# Mutating a helical minibinder against a hydrogenase maturation protease

A phenylalanine on one of the target's helices, with a tyrosine right beside it, gave this binding site its aromatic character. The target was a hydrogenase maturation protease from Eubacteriales, and the binder was a helical protein of 75 residues. All structures and outcomes below were computed, and none rests on a measured affinity.

Target sequence: MDNKQRNPAYEIIILGLGNPLMSDDGIGVFVADELKKMEWPPQLLIIEVGTSVFYYLQEISQARHVIAIDAFQAGGNPGCVYRLDIEDVVDCPEQDAHGISLPGIVKLARSTTGFPEAITIYGVEPEKLDFGEGLTFTAKSAVPKLISLLKDDIQKLISYNQG

Starting binder: QEEWIKNFLKKLDPEERAEAKNYVNEEKKLIEEMPPSQEEEKKKEKEYVDLFEKYLAKEEEEEEGEEGGEEKKKR

Structure prediction before any mutation:
Amino acid sequence: MDNKQRNPAYEIIILGLGNPLMSDDGIGVFVADELKKMEWPPQLLIIEVGTSVFYYLQEISQARHVIAIDAFQAGGNPGCVYRLDIEDVVDCPEQDAHGISLPGIVKLARSTTGFPEAITIYGVEPEKLDFGEGLTFTAKSAVPKLISLLKDDIQKLISYNQG
Amino acid sequence: QEEWIKNFLKKLDPEERAEAKNYVNEEKKLIEEMPPSQEEEKKKEKEYVDLFEKYLAKEEEEEEGEEGGEEKKKR
Repeated sequence: MDNKQRNPAYEIIILGLGNPLMSDDGIGVFVADELKKMEWPPQLLIIEVGTSVFYYLQEISQARHVIAIDAFQAGGNPGCVYRLDIEDVVDCPEQDAHGISLPGIVKLARSTTGFPEAITIYGVEPEKLDFGEGLTFTAKSAVPKLISLLKDDIQKLISYNQG
Repeated sequence: QEEWIKNFLKKLDPEERAEAKNYVNEEKKLIEEMPPSQEEEKKKEKEYVDLFEKYLAKEEEEEEGEEGGEEKKKR
């Protein structure tokens, strides 16, 4: 009865990325921590990753859908929220300033387990990235919108797989 | 944990294992640069990366030893 590749351990893994010691670069970890204070079904795993996605390769490889939250400089106003859905990880950079990137990890994981099937990245335009603990007021102001979007995603994905 | 890493690496082809080896090498460098305030995270990540390195090396030795390690073409 071990049809291993069809049933991942998690339907969703949420990854809080970034360095909390670098001002708004801690937004992903902050949001993940806020989400963990709520009640969720066991098909959802929430991890405050920090900077090393490689350390969580096993958990990522066992999740159907990855949702990541990070600071993202795209030239918009600070506090802007972006959503990226990554369809082809082969075209994404496999490394960034902090080692192997999330798309790189997913590429490696998929080659063995077939999971994850999808990556969604929520980015928040930072105001400050210098050394310092805590989010700027501007970045913190984006958090309620991020949490609302994440709750909608979680509910849709978990409800779809209820049988 | 350790058994999962071993089995994961066995499923990779040689090109994928070479890529994983590059990732391990880069992660080791970044881990060594982590500040003292992150000592607990550094320890956990180092132990994890060391296991990957161990089994990557073991897979390379087994591939060379099992496929052509008999030195049949050595002259």

In the starting model, the binder's first helix lay against target Leu57, Gln58, Leu108, Ala109 and Thr112. Its second and third helices gathered around target Phe54, with the third also reaching Tyr55. Each mutant was built from and compared with the working design, meaning the best design up to that point. Mutations always refer to the binder.

## Tyr23→Lys + Val24→Trp

Tyr23→Lys + Val24→Trp was computed to be strongly unfavorable. In the second helix, Tyr23 had hydrogen-bonded to target Glu94 and rested against Ile100 and Leu108, while Val24 touched target Phe54. The mutant could not be placed reliably on the target. Losing a ring and crowding Phe54 were both plausible causes, but the pair could not be separated.

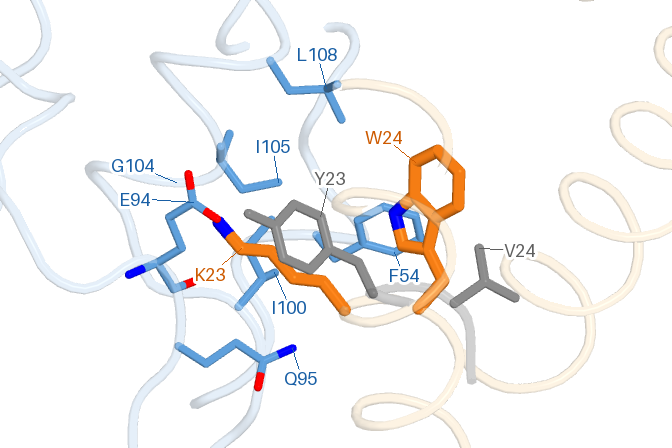
Tyr23→Lys + Val24→Trp laid onto the earlier pose near target Phe54, Glu94, Ile100 and Leu108, with old side chains gray, new ones orange and target residues blue. These views use one predicted model apiece and draw its polar contacts as dashes; the text goes by what most predictions agree on, which may be fewer bonds.

## Trp4→Leu

Predicted affinity was lower with Trp4→Leu. The tryptophan, in the first helix, had covered target Leu57 and Gln58. The mutant docked differently, with leucine against target Pro144, Ile147 and Ser148. This suggested that the broad indole ring helped hold the original orientation.

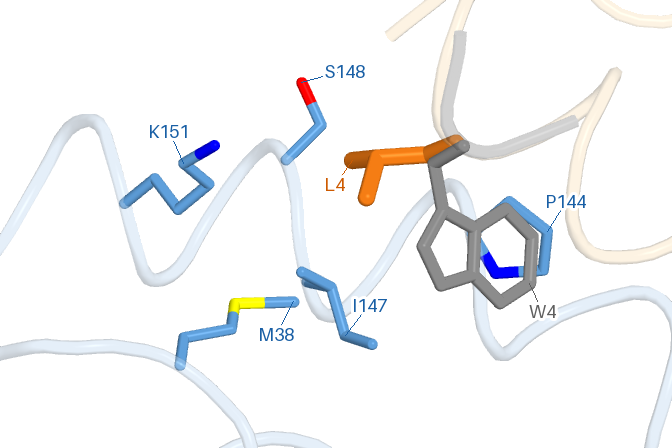
Trp4→Leu near target Pro144, Ile147 and Ser148, with the old binder laid onto the new pose.

## Phe8→Gln + Val49→Leu

Phe8→Gln + Val49→Leu gave a large predicted loss. Phe8 had sat among target Leu57, Leu108, Ala109 and Thr112, and Val49, in the third helix, had touched target Phe54. No dependable binding arrangement emerged. A polar amide probably suited that largely nonpolar patch poorly, although the bulkier leucine may have contributed.

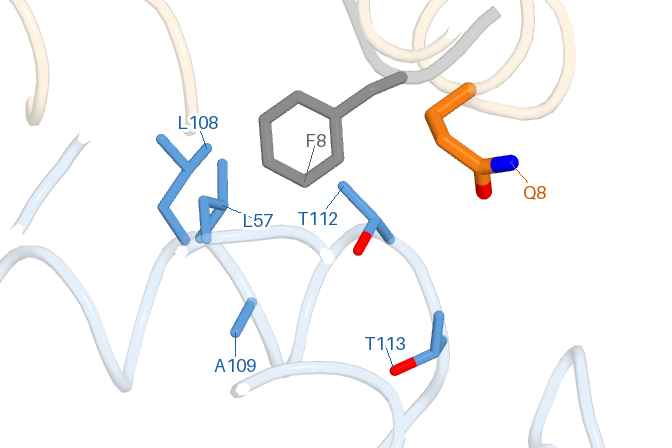
Phe8→Gln with target Leu57, Leu108, Ala109 and Thr112.

## Ala20→Tyr

With Ala20→Tyr, predicted affinity was much lower. The alanine, in the second helix, had only grazed target Leu108, and the mutant's placement became uncertain. There was probably too little room for a ring: a residue with little contact may still need to stay small.

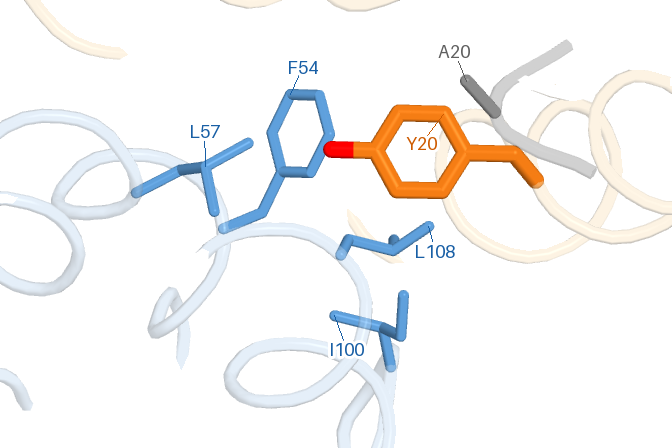
Ala20→Tyr with target Phe54, Leu57, Ile100 and Leu108.

## Lys11→Arg

Lys11→Arg was computed to be neutral, and lysine was retained. Both side chains leaned from the first helix onto target Thr112. Each offers a long stem with a positive tip, which likely made them interchangeable.

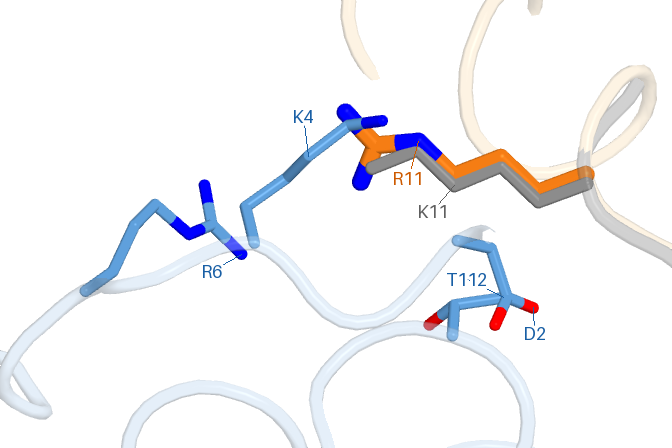
Lys11→Arg with target Thr112, Asp2, Lys4 and Arg6.

## Gln38→Ile

Gln38→Ile was computed to be unfavorable. This loop glutamine had brushed target Asn19, whereas isoleucine found no lasting partner. So marginal a contact did not readily explain the result.

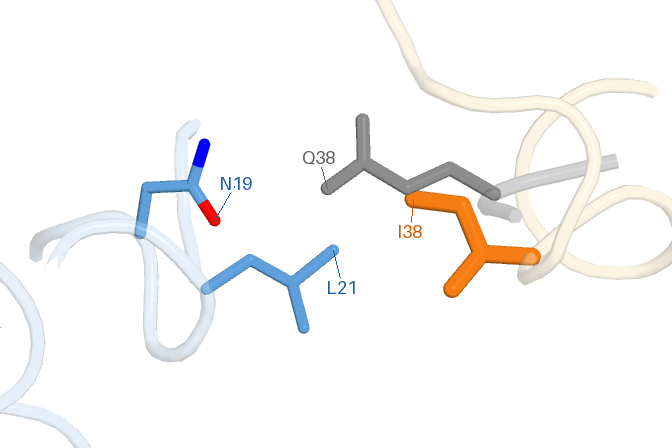
Gln38→Ile with target Asn19 and Leu21.

## Lys11→Thr

Lys11→Thr brought a predicted loss. Threonine still reached target Thr112, but binder Phe8 lost target Ala109 and binder Lys44 lost target Tyr55. Since arginine had been tolerated, length or positive charge may have mattered here. Threonine's branching also makes it a poorer helix former.

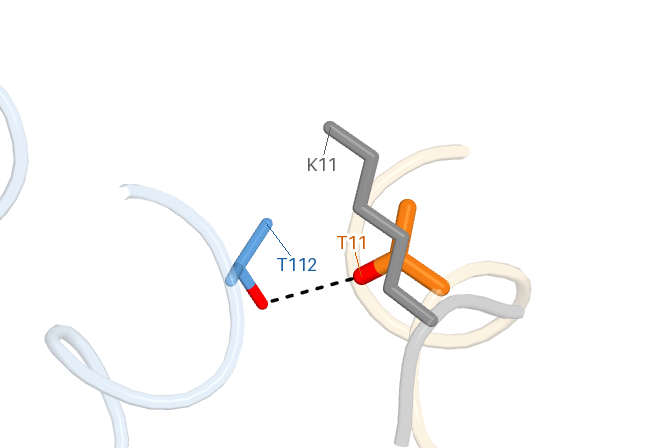
Lys11→Thr with target Thr112.

## Glu27→Tyr

Glu27→Tyr produced a large predicted gain and entered the working design. The glutamate, in the second helix, had hydrogen-bonded to target Ser52 and touched Phe54. Tyrosine lay against both and extended to target Tyr55 and Ile100.

Binder Glu45 took over the hydrogen bond to target Ser52, and binder Tyr48 formed one to the target backbone at Phe54. Binder Tyr23 lost target Ile100, and binder Lys44 lost target Tyr55. Replacing a charge beside two aromatic rings with a broad, uncharged surface probably outweighed those losses.

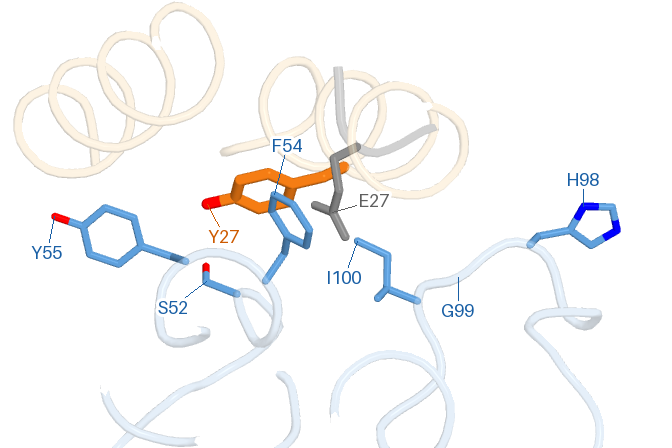
Glu27→Tyr with target Ser52, Phe54, Tyr55 and Ile100.

## Tyr48→Trp

Predicted affinity was higher with Tyr48→Trp, which was also carried forward. In the third helix, tryptophan kept the contacts with target Phe54 and Tyr55 but gave up the backbone hydrogen bond. Target Ile100 passed from binder Tyr27 back to Tyr23. The larger ring may have covered the aromatic pair well enough to repay the missing bond.

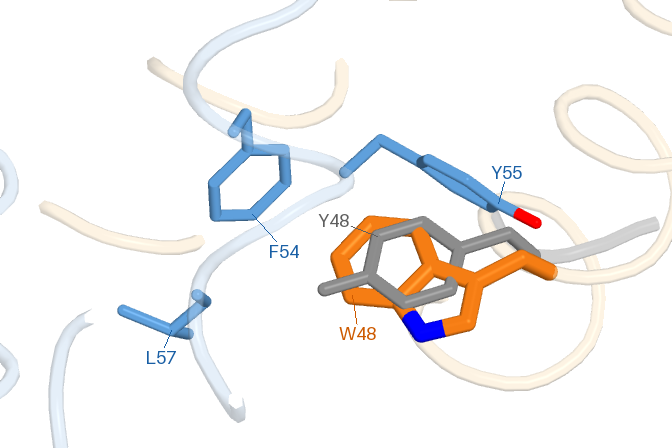
Tyr48→Trp with target Phe54, Tyr55 and Leu57.

## Leu12→Arg + Tyr27→Trp

Leu12→Arg + Tyr27→Trp was computed to be highly unfavorable. Leu12, in the loop after the first helix, had touched target Leu108, and Tyr27 had met target Ser52, Phe54 and Tyr55. The mutant yielded no trustworthy complex. A charge beside Leu108, an oversized ring at position 27, or both could have been responsible.

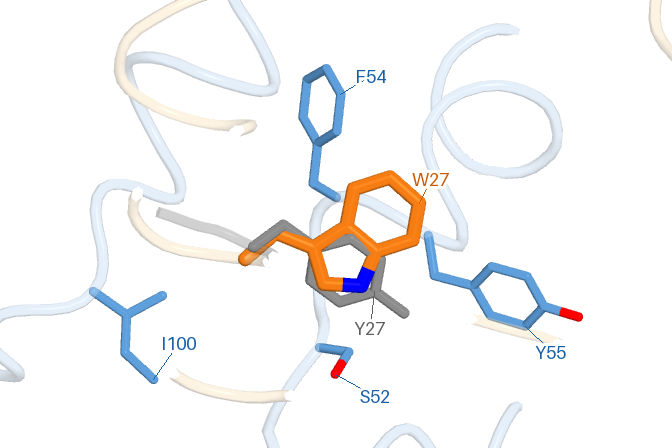
Tyr27→Trp with target Ser52, Phe54, Tyr55 and Ile100.

## Glu19→Phe + Glu26→Lys

Glu19→Phe + Glu26→Lys, both in the second helix, led to a predicted loss. Glu19 had lacked a stable partner, whereas phenylalanine reached target Glu94, Gly104 and Leu108. Glu26 had rested on target Ile100, but lysine only skimmed it, along with Glu94 and Gly99.

Binder Ala20 gained target Leu108 as binder Tyr23 lost it, and binder Tyr27 and Leu30 gained target Ile100. The added contacts may not have compensated for disturbing Tyr23, though neither mutation could be singled out.

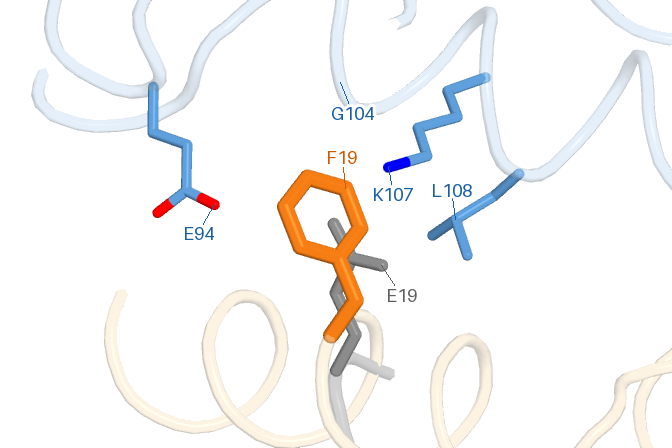
Glu19→Phe with target Glu94, Gly104, Lys107 and Leu108.

## Trp4→Asn + Glu16→Met

Predicted affinity was lower for Trp4→Asn + Glu16→Met. Position 4 traded its cover of target Leu57 and Gln58 for a backbone hydrogen bond to Gln58. In the second helix, Glu16 had just reached target Leu108 and Ser111, while methionine settled against both and Lys107.

Binder Ala20 gained target Leu108, and binder Tyr27 and Leu30 gained target Ile100, but binder Phe8 lost target Leu108. The result was consistent with the earlier cost of removing Trp4, leaving methionine's own effect unknown.

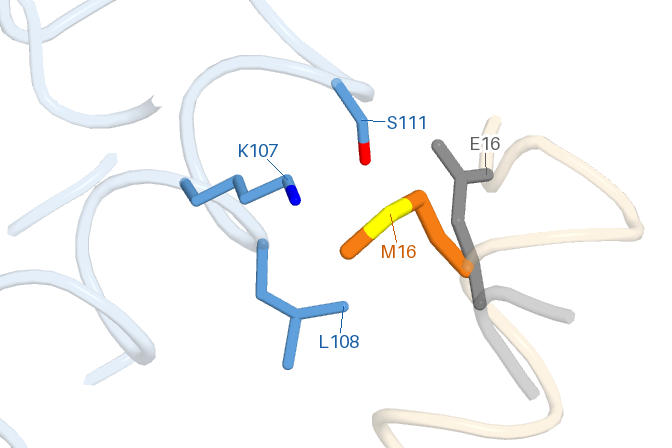
Glu16→Met with target Lys107, Leu108 and Ser111.

## Tyr27→Leu + Glu45→Gln

Tyr27→Leu + Glu45→Gln was computed to be favorable, and both joined the working design. Leucine preserved the contacts with target Ser52, Phe54 and Tyr55. Glutamine, in the third helix, kept the hydrogen bond to target Ser52 and the contact with Tyr55.

Binder Glu16 gained target Leu108, binder Leu30 gained target Thr51, and binder Trp48 gained target Leu57, while binder Tyr23 lost target Ile100. A compact side chain may have let the helices settle closer, and a neutral amide is generally cheaper to bury than a carboxylate. The credit belonged to the pair.

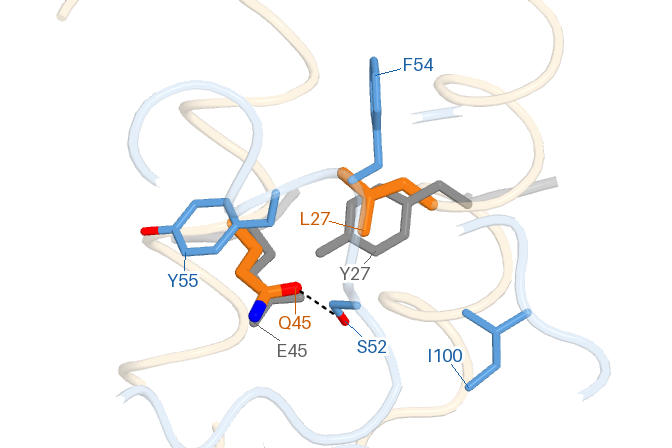
Tyr27→Leu + Glu45→Gln with target Ser52, Phe54, Tyr55 and Ile100.

## Tyr23→Phe

Tyr23→Phe caused a large predicted loss. By this stage the tyrosine touched target Phe54, Ser101, Gly104, Ile105 and Leu108 and hydrogen-bonded to the Gly104 backbone. Phenylalanine kept only Gly104, Ile105 and Leu108, and binder Val24 lost target Phe54. Because only a hydroxyl was removed, its hydrogen bond probably helped position this stretch of the second helix.

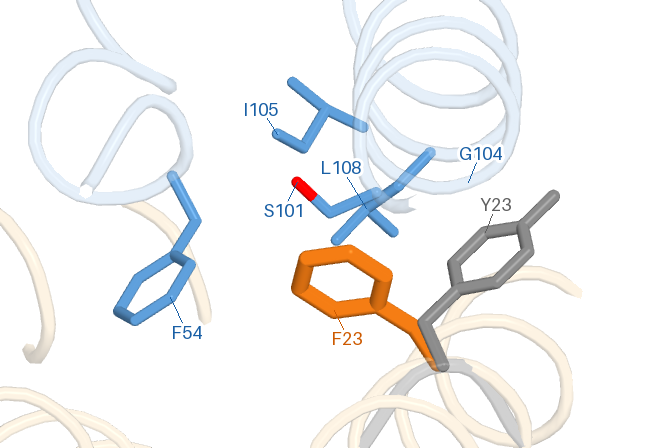
Tyr23→Phe near target Phe54, Ser101, Gly104, Ile105 and Leu108, with the old binder laid onto the new pose.

## Glu26→Met

Glu26→Met left predicted affinity essentially unchanged and was not adopted. Glutamate had grazed target Ser101, and methionine was just as marginal against target Gly99 and Ile100. At this edge of the interface, a nonpolar side chain apparently found little to bury.

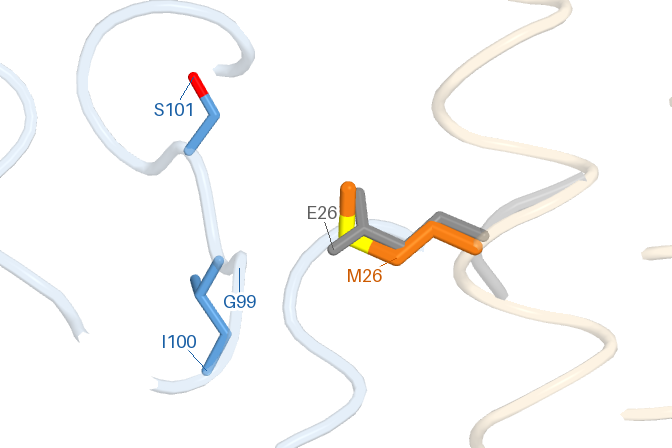
Glu26→Met with target Gly99, Ile100 and Ser101.

## Ala20→Val + Leu27→Met

Predicted affinity was far lower with Ala20→Val + Leu27→Met. Valine turned alanine's faint contacts with target Phe54 and Leu108 into firm ones. Methionine kept target Phe54 and Tyr55 but lost Ser52.

Contacts also disappeared between binder Phe8 and target Ala109, binder Tyr23 and target Gly104, and binder Trp48 and target Leu57. Extra bulk at position 20 may have wedged the surfaces apart, in line with Ala20→Tyr, but methionine could have shared the blame.

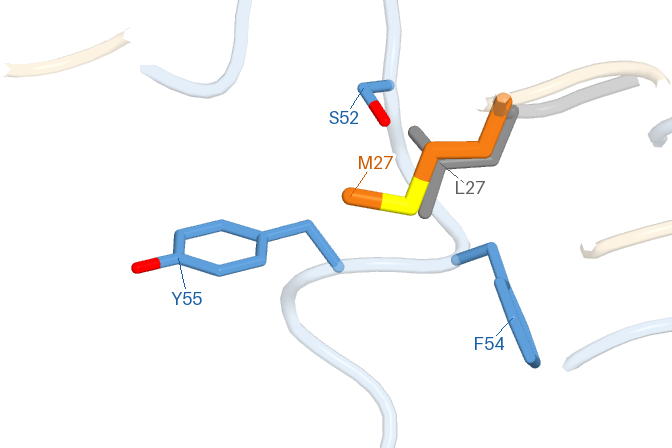
Leu27→Met with target Ser52, Phe54 and Tyr55.

## Glu41→Asn

Glu41→Asn made no appreciable predicted difference, so glutamate stayed. From the third helix it had lightly touched target Tyr55 and Tyr56, while the shorter asparagine made no persistent contact. Those fringe contacts seemed to contribute little.

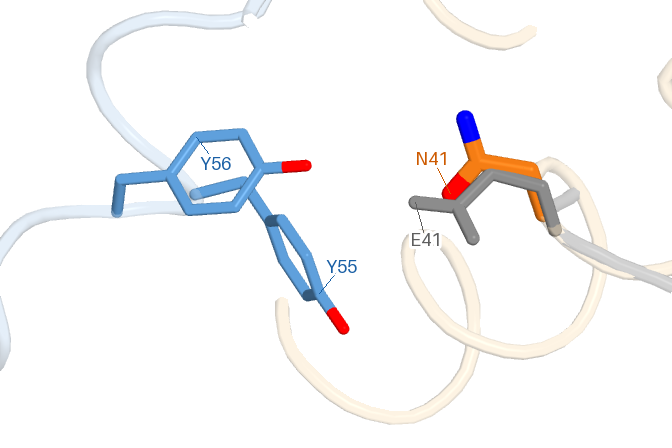
Glu41→Asn with target Tyr55 and Tyr56.

## Phe8→Leu

Phe8→Leu was computed to be strongly unfavorable. Phenylalanine had spanned target Leu57, Leu108, Ala109 and Thr112, but leucine reached only Thr112. Binder Glu16 also lost target Leu108, and binder Phe52 lost target Leu57. Nonpolar character alone appeared insufficient without the ring's size and shape.

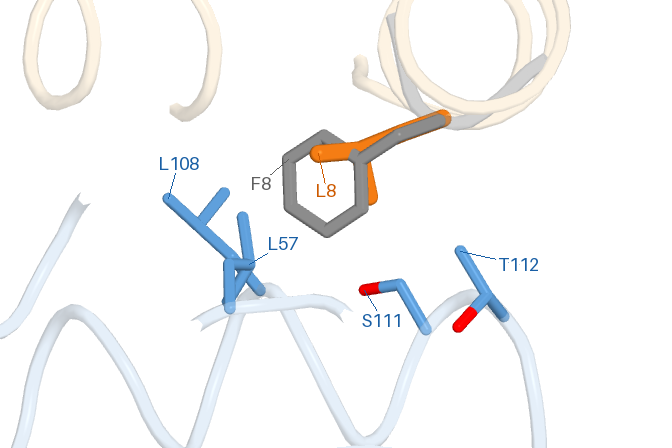
Phe8→Leu near target Leu57, Leu108, Ser111 and Thr112, with the old binder laid onto the new pose.

## Phe52→Met

Phe52→Met was computed to be about neutral and was not kept. In the third helix, phenylalanine had touched target Phe54 and Leu57, while methionine retained only Phe54. Other binder residues around Leu57 may have made that contact dispensable.

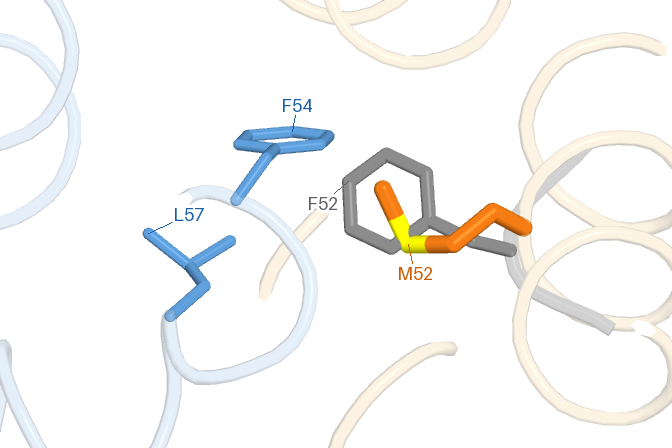
Phe52→Met with target Phe54 and Leu57.

## What the predictions favor

The best design differed from the start by Glu27→Leu + Glu45→Gln + Tyr48→Trp. Its predicted affinity was much higher, and its interface was modelled with confidence.

Final binder: QEEWIKNFLKKLDPEERAEAKNYVNELKKLIEEMPPSQEEEKKKQKEWVDLFEKYLAKEEEEEEGEEGGEEKKKR

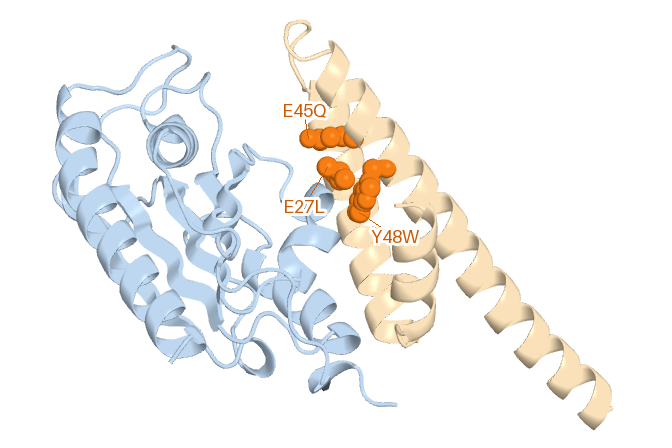
The whole final complex, with the target pale blue, the binder pale orange and side chains that differ from the start as orange spheres.

Around target Ser52, Phe54 and Tyr55, the predictions favored uncharged side chains. The preferred set was tryptophan at binder position 48, with leucine at 27 paired with a hydrogen-bonding glutamine at 45.

Along target Leu57, Gln58 and the helix from Gly104 to Thr112, they favored keeping the binder's rings: Trp4, Phe8 and Tyr23, whose hydroxyl appeared as important as its shape. Binder position 20 did best as a small alanine, and position 11 with a long, positive side chain. Position 52 accepted methionine, and peripheral positions 26 and 41 tolerated the single mutations tried.

The changes to avoid were shrinking the rings at binder positions 4 and 8, removing the hydroxyl at 23, adding bulk at 20, and placing threonine at 11 or isoleucine at 38. New contacts were no guarantee of a predicted gain when established ones were lost.